The target was an HNH endonuclease family protein.

Target sequence: RKLIFFVRTAFGLILQSTTLSFSKKPNKDNLLSQYAIKKIGSFFNQQGYYPADASIEHIIPESNTPDITHSMGNLIMLEKKINDECKDLPYANKVALYENSNYAQVDKFLSQYPNFKKTDISKRTNFLAELYYNSILLPMFS

Starting nanobody, numbered sequentially along the chain: QVQLVESGGGLVQAGGSLRLSCAASGSIANAKGTGWYRQAPGKQRELVAAIYLGGVLEYADSVKGRFTLSRDNAKNTVYLQMNSLKPEDTAVYYCNVQKNGNYWGQGTQVTVSS

Folding the sequences together gives this model.
Amino acid sequence: RKLIFFVRTAFGLILQSTTLSFSKKPNKDNLLSQYAIKKIGSFFNQQGYYPADASIEHIIPESNTPDITHSMGNLIMLEKKINDECKDLPYANKVALYENSNYAQVDKFLSQYPNFKKTDISKRTNFLAELYYNSILLPMFS
Amino acid sequence: QVQLVESGGGLVQAGGSLRLSCAASGSIANAKGTGWYRQAPGKQRELVAAIYLGGVLEYADSVKGRFTLSRDNAKNTVYLQMNSLKPEDTAVYYCNVQKNGNYWGQGTQVTVSS
Repeated sequence: RKLIFFVRTAFGLILQSTTLSFSKKPNKDNLLSQYAIKKIGSFFNQQGYYPADASIEHIIPESNTPDITHSMGNLIMLEKKINDECKDLPYANKVALYENSNYAQVDKFLSQYPNFKKTDISKRTNFLAELYYNSILLPMFS
Repeated sequence: QVQLVESGGGLVQAGGSLRLSCAASGSIANAKGTGWYRQAPGKQRELVAAIYLGGVLEYADSVKGRFTLSRDNAKNTVYLQMNSLKPEDTAVYYCNVQKNGNYWGQGTQVTVSS
């Protein structure tokens, strides 16, 4: 029980601190960020494994310097083919491409964020951290 | 194979309240997510409220503080208490359960008059 509470606090704080980041350039946090985002995507897509065609999408195009656009709240698991078509398009143009996704998380995301903005990233980061810890990690240790 | 039946919709004055119910034909205790979406004419379906495994809650910004999602696992029923209703809340409301599949009800109409 004390070990479970320690793991819950430490990992949840890491995700909420926005220290996890993901970039198309090499980044020391990319593996951990990719793992967390793929586990969250698989939770919604109701799969116990990672789809072979998955990739990590920056919803708001990533900045050249470290900032909020690299944070977990700006990331989503998306089919690689669709991600390649998104490039650095504005969000309004990405919506039409995201509608082609077969991932249930992408459909849910569009239902919640018809006009996702940079100012939404912090709120989504906090939600993803709560979800990952309480809905994914804790059930694994029970 | 979960069947969902919504009830509790109707016509209500602005500022009023409604309680939506969604009865599930099977257990929802281990559902990954349960909640409500809505769709107004000519608009995309939007999330209203969801509760996920482990008790994680999510509300749309437009309803936060006014709507309350709850779940009765013993009755396999999900509720949406809607207070301080506005004309903008007018829509068809759909129950959703994410378990071994993604299940939807047929919807219930909520109409809020000014």

All structures and binding outcomes here were predicted by computation, and none was measured.

## Mutant 1: K32->N/G54->K

The nanobody's K32, in CDR1, rested against target F43 and hydrogen-bonded to its backbone, while G54 in CDR2 grazed target N134. With both replaced, the mutant was predicted to bind far more weakly than the starting design, which remained the reference. No reliable pose emerged, and the damage could not be assigned to either substitution.

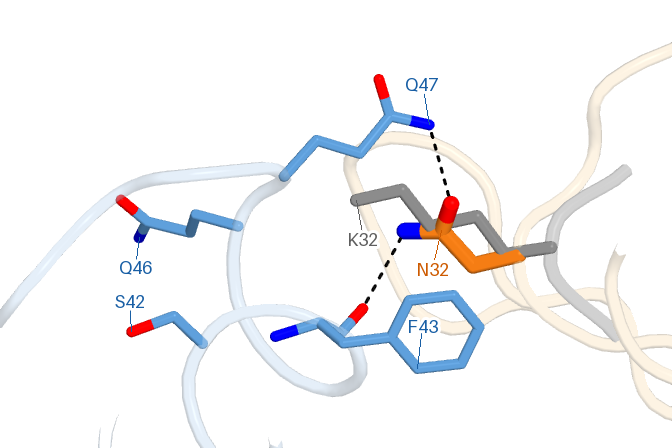
K32->N near target F43 and Q46, with the old side chain gray, the new one orange and target residues blue. Throughout, dashed lines are the polar contacts of just the one model drawn; the text counts only contacts that most of the models share.

## Mutant 2: G54->L/L57->I/K99->S

These binder residues had little contact: G54 brushed target N134, L57 had no consistent partner, and K99 in CDR3 just reached target Q46. Predicted binding was much weaker, with no dependable pose. Both mutants so far had given position 54 a long side chain, hinting at a need for glycine's small size or flexibility, though neither tested that alone.

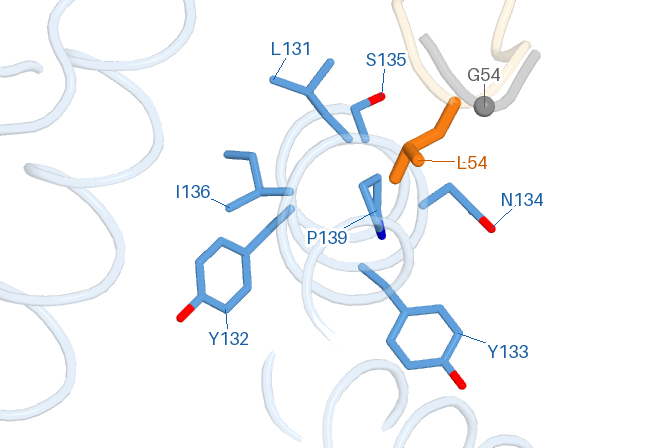
G54->L laid onto the reference pose, near target N134 and S135.

## Mutant 3: G33->S/Q98->L

G33 in CDR1 had no regular contact with the target, and Q98 in CDR3 lay against target Q46. This pair was predicted to bind more tightly and became the reference. S33 still had no steady partner, but L98 now met target F44. Leucine against an aromatic ring is a plausible hydrophobic gain, although a contribution from serine could not be excluded.

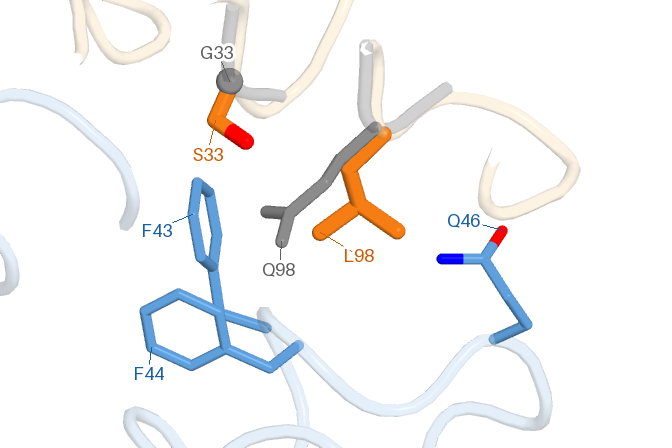
Q98->L/G33->S with target F43, F44 and Q46.

## Mutant 4: V56->N

V56 in CDR2 sat against F127, E130 and N134 on a target helix. Asparagine there was predicted to weaken binding sharply, and the complex could not be modelled with confidence. Its polar amide was probably a poor replacement for a compact, branched side chain beside the F127 ring.

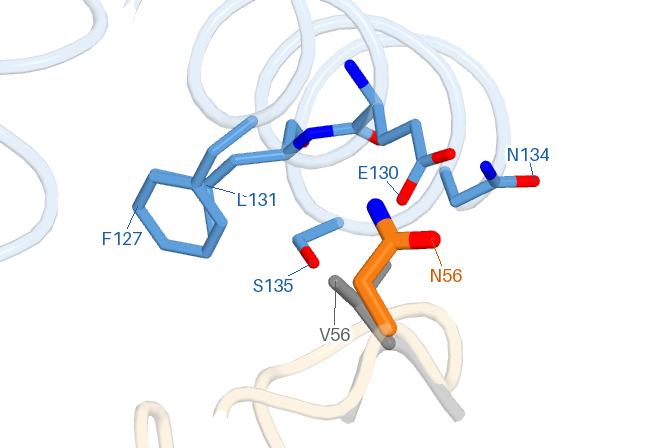
V56->N laid onto the reference pose, beside target F127, E130 and N134.

## Mutant 5: L98->V

This substitution shortened the CDR3 leucine that leaned on target F44. The mutant was predicted to bind more weakly. V98 only skimmed target F44 and K108, suggesting that valine lacked the reach. Binder Y52 also lost its contacts with target F43 and K108, while framework Y37 picked up a hydrogen bond to that lysine.

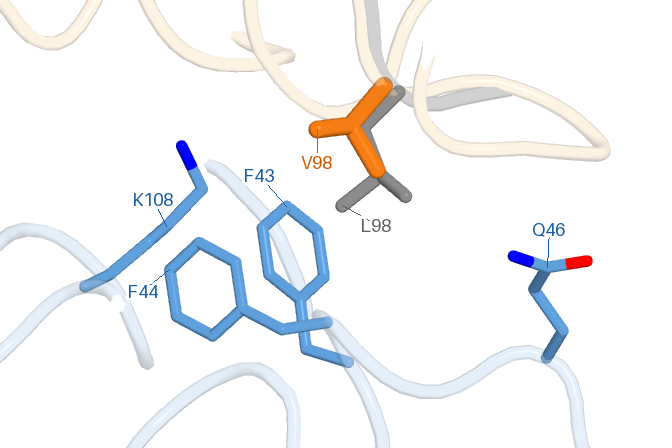
L98->V with target F44 and K108.

## Mutant 6: L53->G/L98->I

L53 in CDR2 touched target P139 and made a backbone hydrogen bond to target S135, while L98 contacted target F44. The prediction was for much weaker binding. G53 kept the hydrogen bond but gave up P139, I98 hardly reached F44, and binder V56 came away from target F127. Thinner hydrophobic packing likely explained the drop.

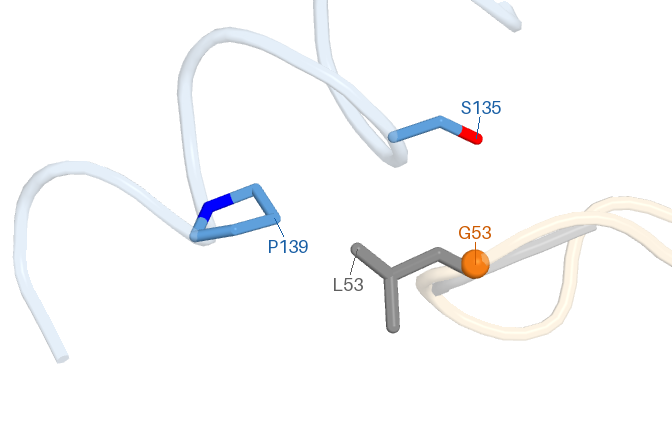
L53->G with target S135 and P139.

## Mutant 7: V56->I/L98->I

Isoleucine replaced both V56, which contacted target F127, E130 and N134, and L98, the partner of target F44. This mutant was predicted to bind more weakly. I56 retained only N134, and I98 made glancing contact with target F43 and F44. New contacts from binder L53 to target F43 and binder N102 to target Q46 did not compensate. Shape seemed to matter as well as hydrophobicity.

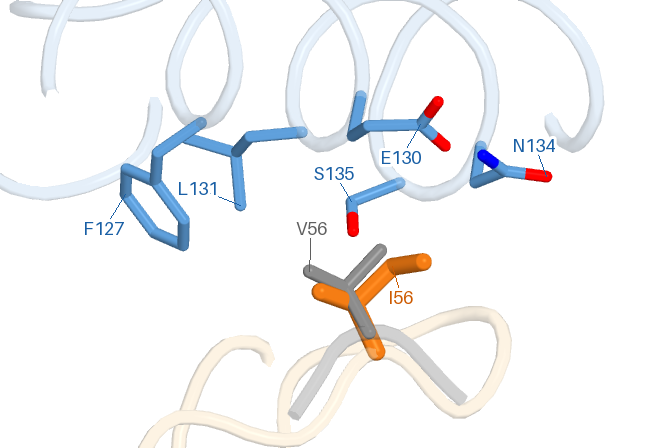
V56->I with target F127, E130 and N134.

## Mutant 8: G101->V

G101 in CDR3 barely reached Q46 in a target loop. The valine mutant was predicted to bind more tightly and took over as the reference. V101 settled against Q46, and neighbouring binder N100 gained a backbone-to-backbone hydrogen bond with target Q47. The added side chain probably supplied packing surface and helped hold the two loops together.

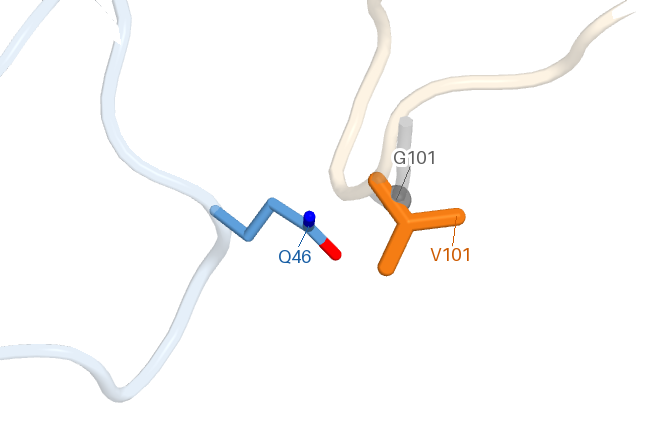
G101->V beside target Q46.

## Mutant 9: Y52->A/L53->P/N100->F

Y52 in CDR2 nestled among target F43, F44, K108, F127 and L131, hydrogen-bonding to the lysine. Binder L53 and N100 made backbone hydrogen bonds to target S135 and Q47, respectively. Predicted binding fell steeply, leaving no trustworthy pose. Losing the aromatic ring, constraining the backbone with proline or adding bulk at 100 could each have been responsible.

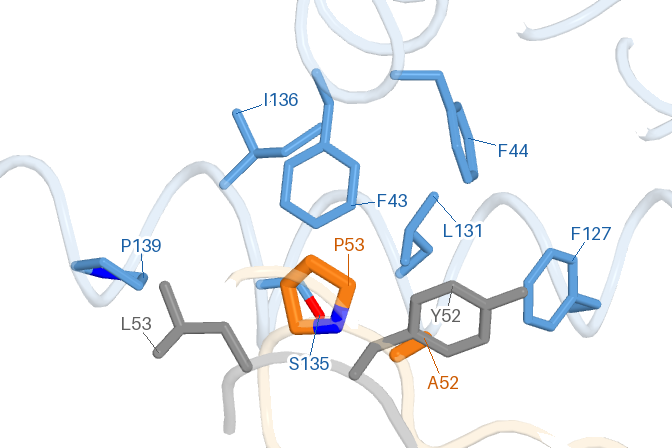
Y52->A/L53->P laid onto the reference pose, near target F44, F127 and S135.

## Mutant 10: K32->V

Valine replaced the CDR1 lysine that lay along target F43 and hydrogen-bonded to its backbone. The result was predicted to bind far more weakly. V32 contacted target F43, F44 and Q46, but the pose shifted. Binder Y52 lost F43 and its hydrogen bond to target K108, which bonded to binder S33 and Y37 instead, and binder L53 traded target P139 for F43. With gains as well as losses, the contacts did not clearly explain so large a drop.

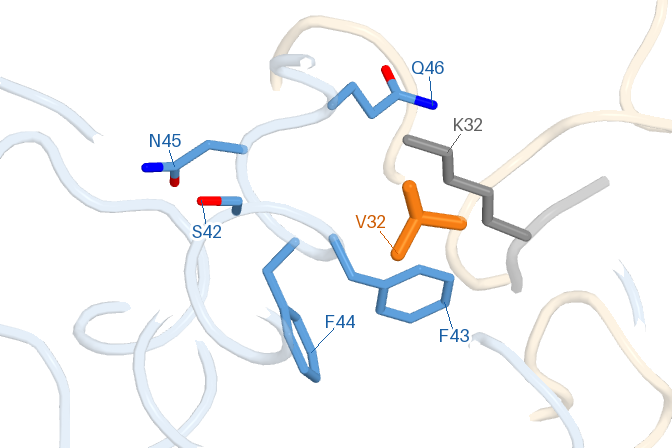
K32->V with target F43, F44 and Q46.

## Mutant 11: N102->Q

N102 in CDR3 made only light contact with target Q46. Lengthening it to glutamine left predicted binding about the same, and the reference stood. Q102 remained just as peripheral, which may explain the indifference, although packing between binder Y52 and target K108, and between binder V101 and Q46, was lost.

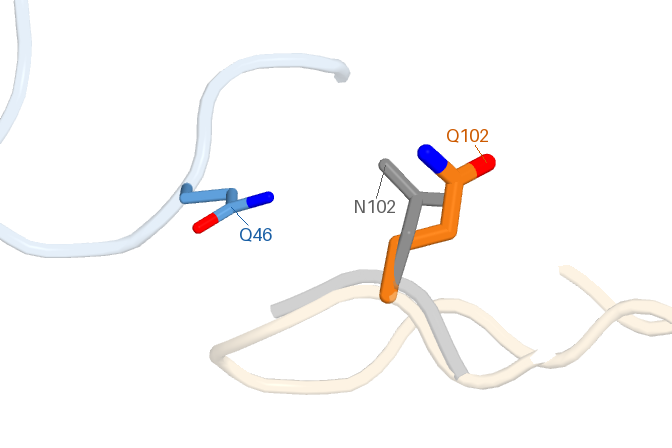
N102->Q near target Q46.

## Mutant 12: L53->W/N102->S

Binder L53 contacted target S135 and P139, while N102 grazed target Q46. The double mutant was predicted to bind more weakly. W53 preserved leucine's contacts without adding any, S102 had no steady partner, and binder Y52 stopped packing against target K108. The bulky ring apparently offered little, but either substitution could have carried the cost.

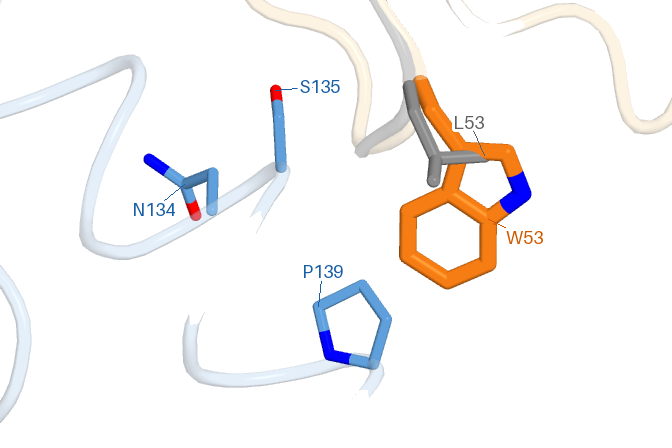
L53->W with target S135 and P139.

## Mutant 13: Y52->F/L53->F/V101->Y

Binder Y52 sat among the target's phenylalanines and hydrogen-bonded to its K108, L53 met target P139, and V101 met target Q46. Much weaker binding was predicted, and no convincing pose was found. Phenylalanine at 52 lacked tyrosine's hydrogen-bonding hydroxyl, but crowding from the other new rings was also plausible.

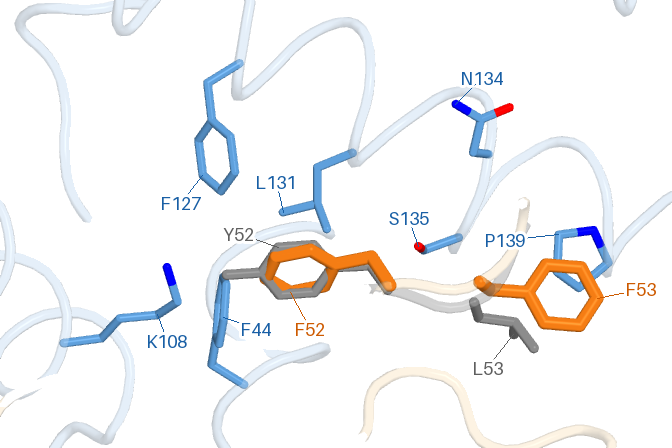
Y52->F/L53->F with target F44, K108, F127 and P139.

## Mutant 14: V56->Y/L98->P

These substitutions replaced V56, against target F127, E130 and N134, and L98, against target F44. The mutant was predicted to bind far more weakly and could not be placed reliably. Tyrosine may have been too large to fit against the helix, and proline may have distorted CDR3.

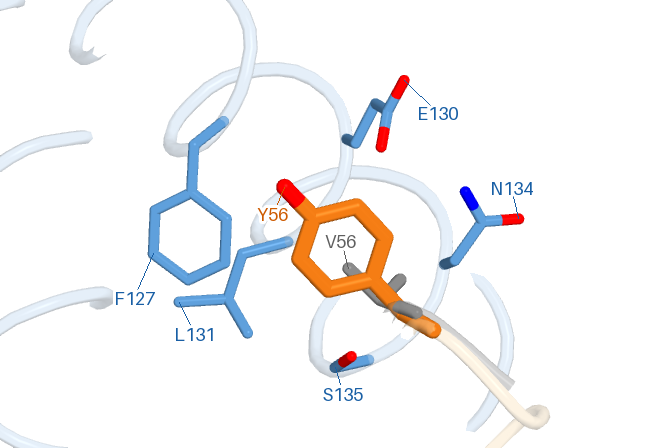
V56->Y laid onto the reference pose, beside target F127, E130 and N134.

## Mutant 15: K32->V/V56->T/N102->Q

In the reference, K32 bonded to the backbone of target F43, V56 lay on target F127, E130 and N134, and N102 brushed target Q46. Together the substitutions were predicted to tighten binding, and this mutant became the reference.

The pose shifted, with V32 against target F43, F44 and Q46. T56 packed against target F127, E130 and L131 and hydrogen-bonded to N134, as suits a valine-shaped residue with a hydroxyl. Q102 now hydrogen-bonded to target D107 and S111. Elsewhere, binder Q44, L53 and L98 gained contacts with target P114, F43 and K108, respectively, while binder L47, Y52 and L53 lost theirs with target S111, F43 and P139.

Alone, K32->V had been very costly and N102->Q neutral, so the substitutions probably depended on one another in the shifted pose. V56->T was never tested separately.

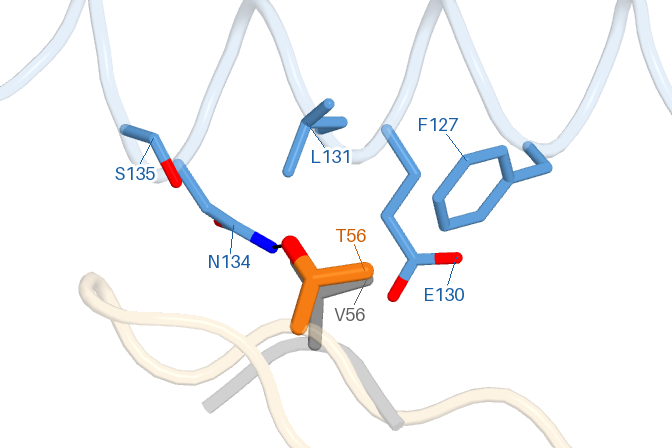
V56->T with target F127, E130, L131 and N134.

## Mutant 16: L53->M/G54->E

Binder L53 now rested on target F43 and kept its backbone bond to target S135, while G54 skimmed target N134 and S135. Replacing both was predicted to weaken binding greatly, with no credible pose. As with lysine and leucine earlier, a side chain at 54 may have crowded the helix, though methionine's effect could not be separated.

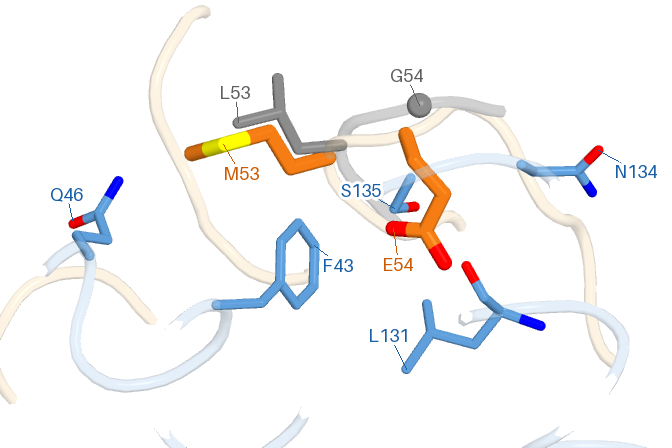
L53->M/G54->E laid onto the reference pose, near target F43, N134 and S135.

## What this target wants

The best design was mutant 15, carrying K32->V/G33->S/V56->T/Q98->L/G101->V/N102->Q. It was predicted to bind far more tightly than the starting nanobody, with a confidently modelled interface.

Final sequence: QVQLVESGGGLVQAGGSLRLSCAASGSIANAVSTGWYRQAPGKQRELVAAIYLGGTLEYADSVKGRFTLSRDNAKNTVYLQMNSLKPEDTAVYYCNVLKNVQYWGQGTQVTVSS

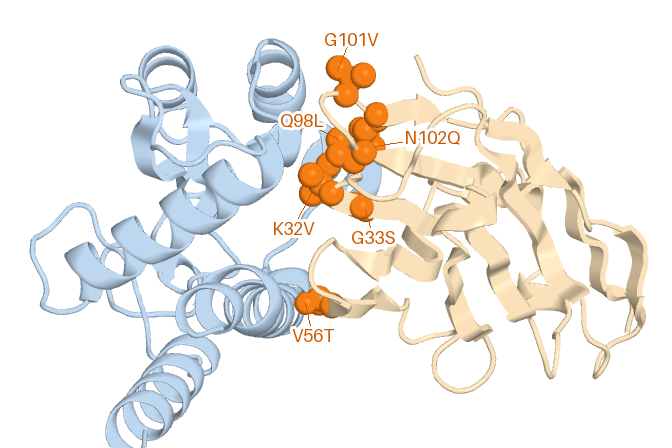
The whole final complex, with the target pale blue, the binder pale orange and side chains that differ from the start as orange spheres.

The predictions favored hydrophobic cover for target F43, F44, F127 and L131. On the binder, that meant tyrosine at 52, also hydrogen-bonding to target K108, leucines at 53 and 98, and a small branched residue at 56, either valine or threonine. Polar contacts surrounded this patch: binder Q102 with target D107 and S111, binder E58 with target Q112, and a salt bridge from binder D61 to target K123. Valine at 101 helped when introduced, although its contact with target Q46 did not persist, and valine at 32 was favored only alongside T56 and Q102.

The predictions argued against asparagine at binder position 56 and valine at 98. Less directly, because these came in combinations, they also disfavored replacing Y52, L53 or G54, enlarging residue 56, and putting isoleucine or proline at 98.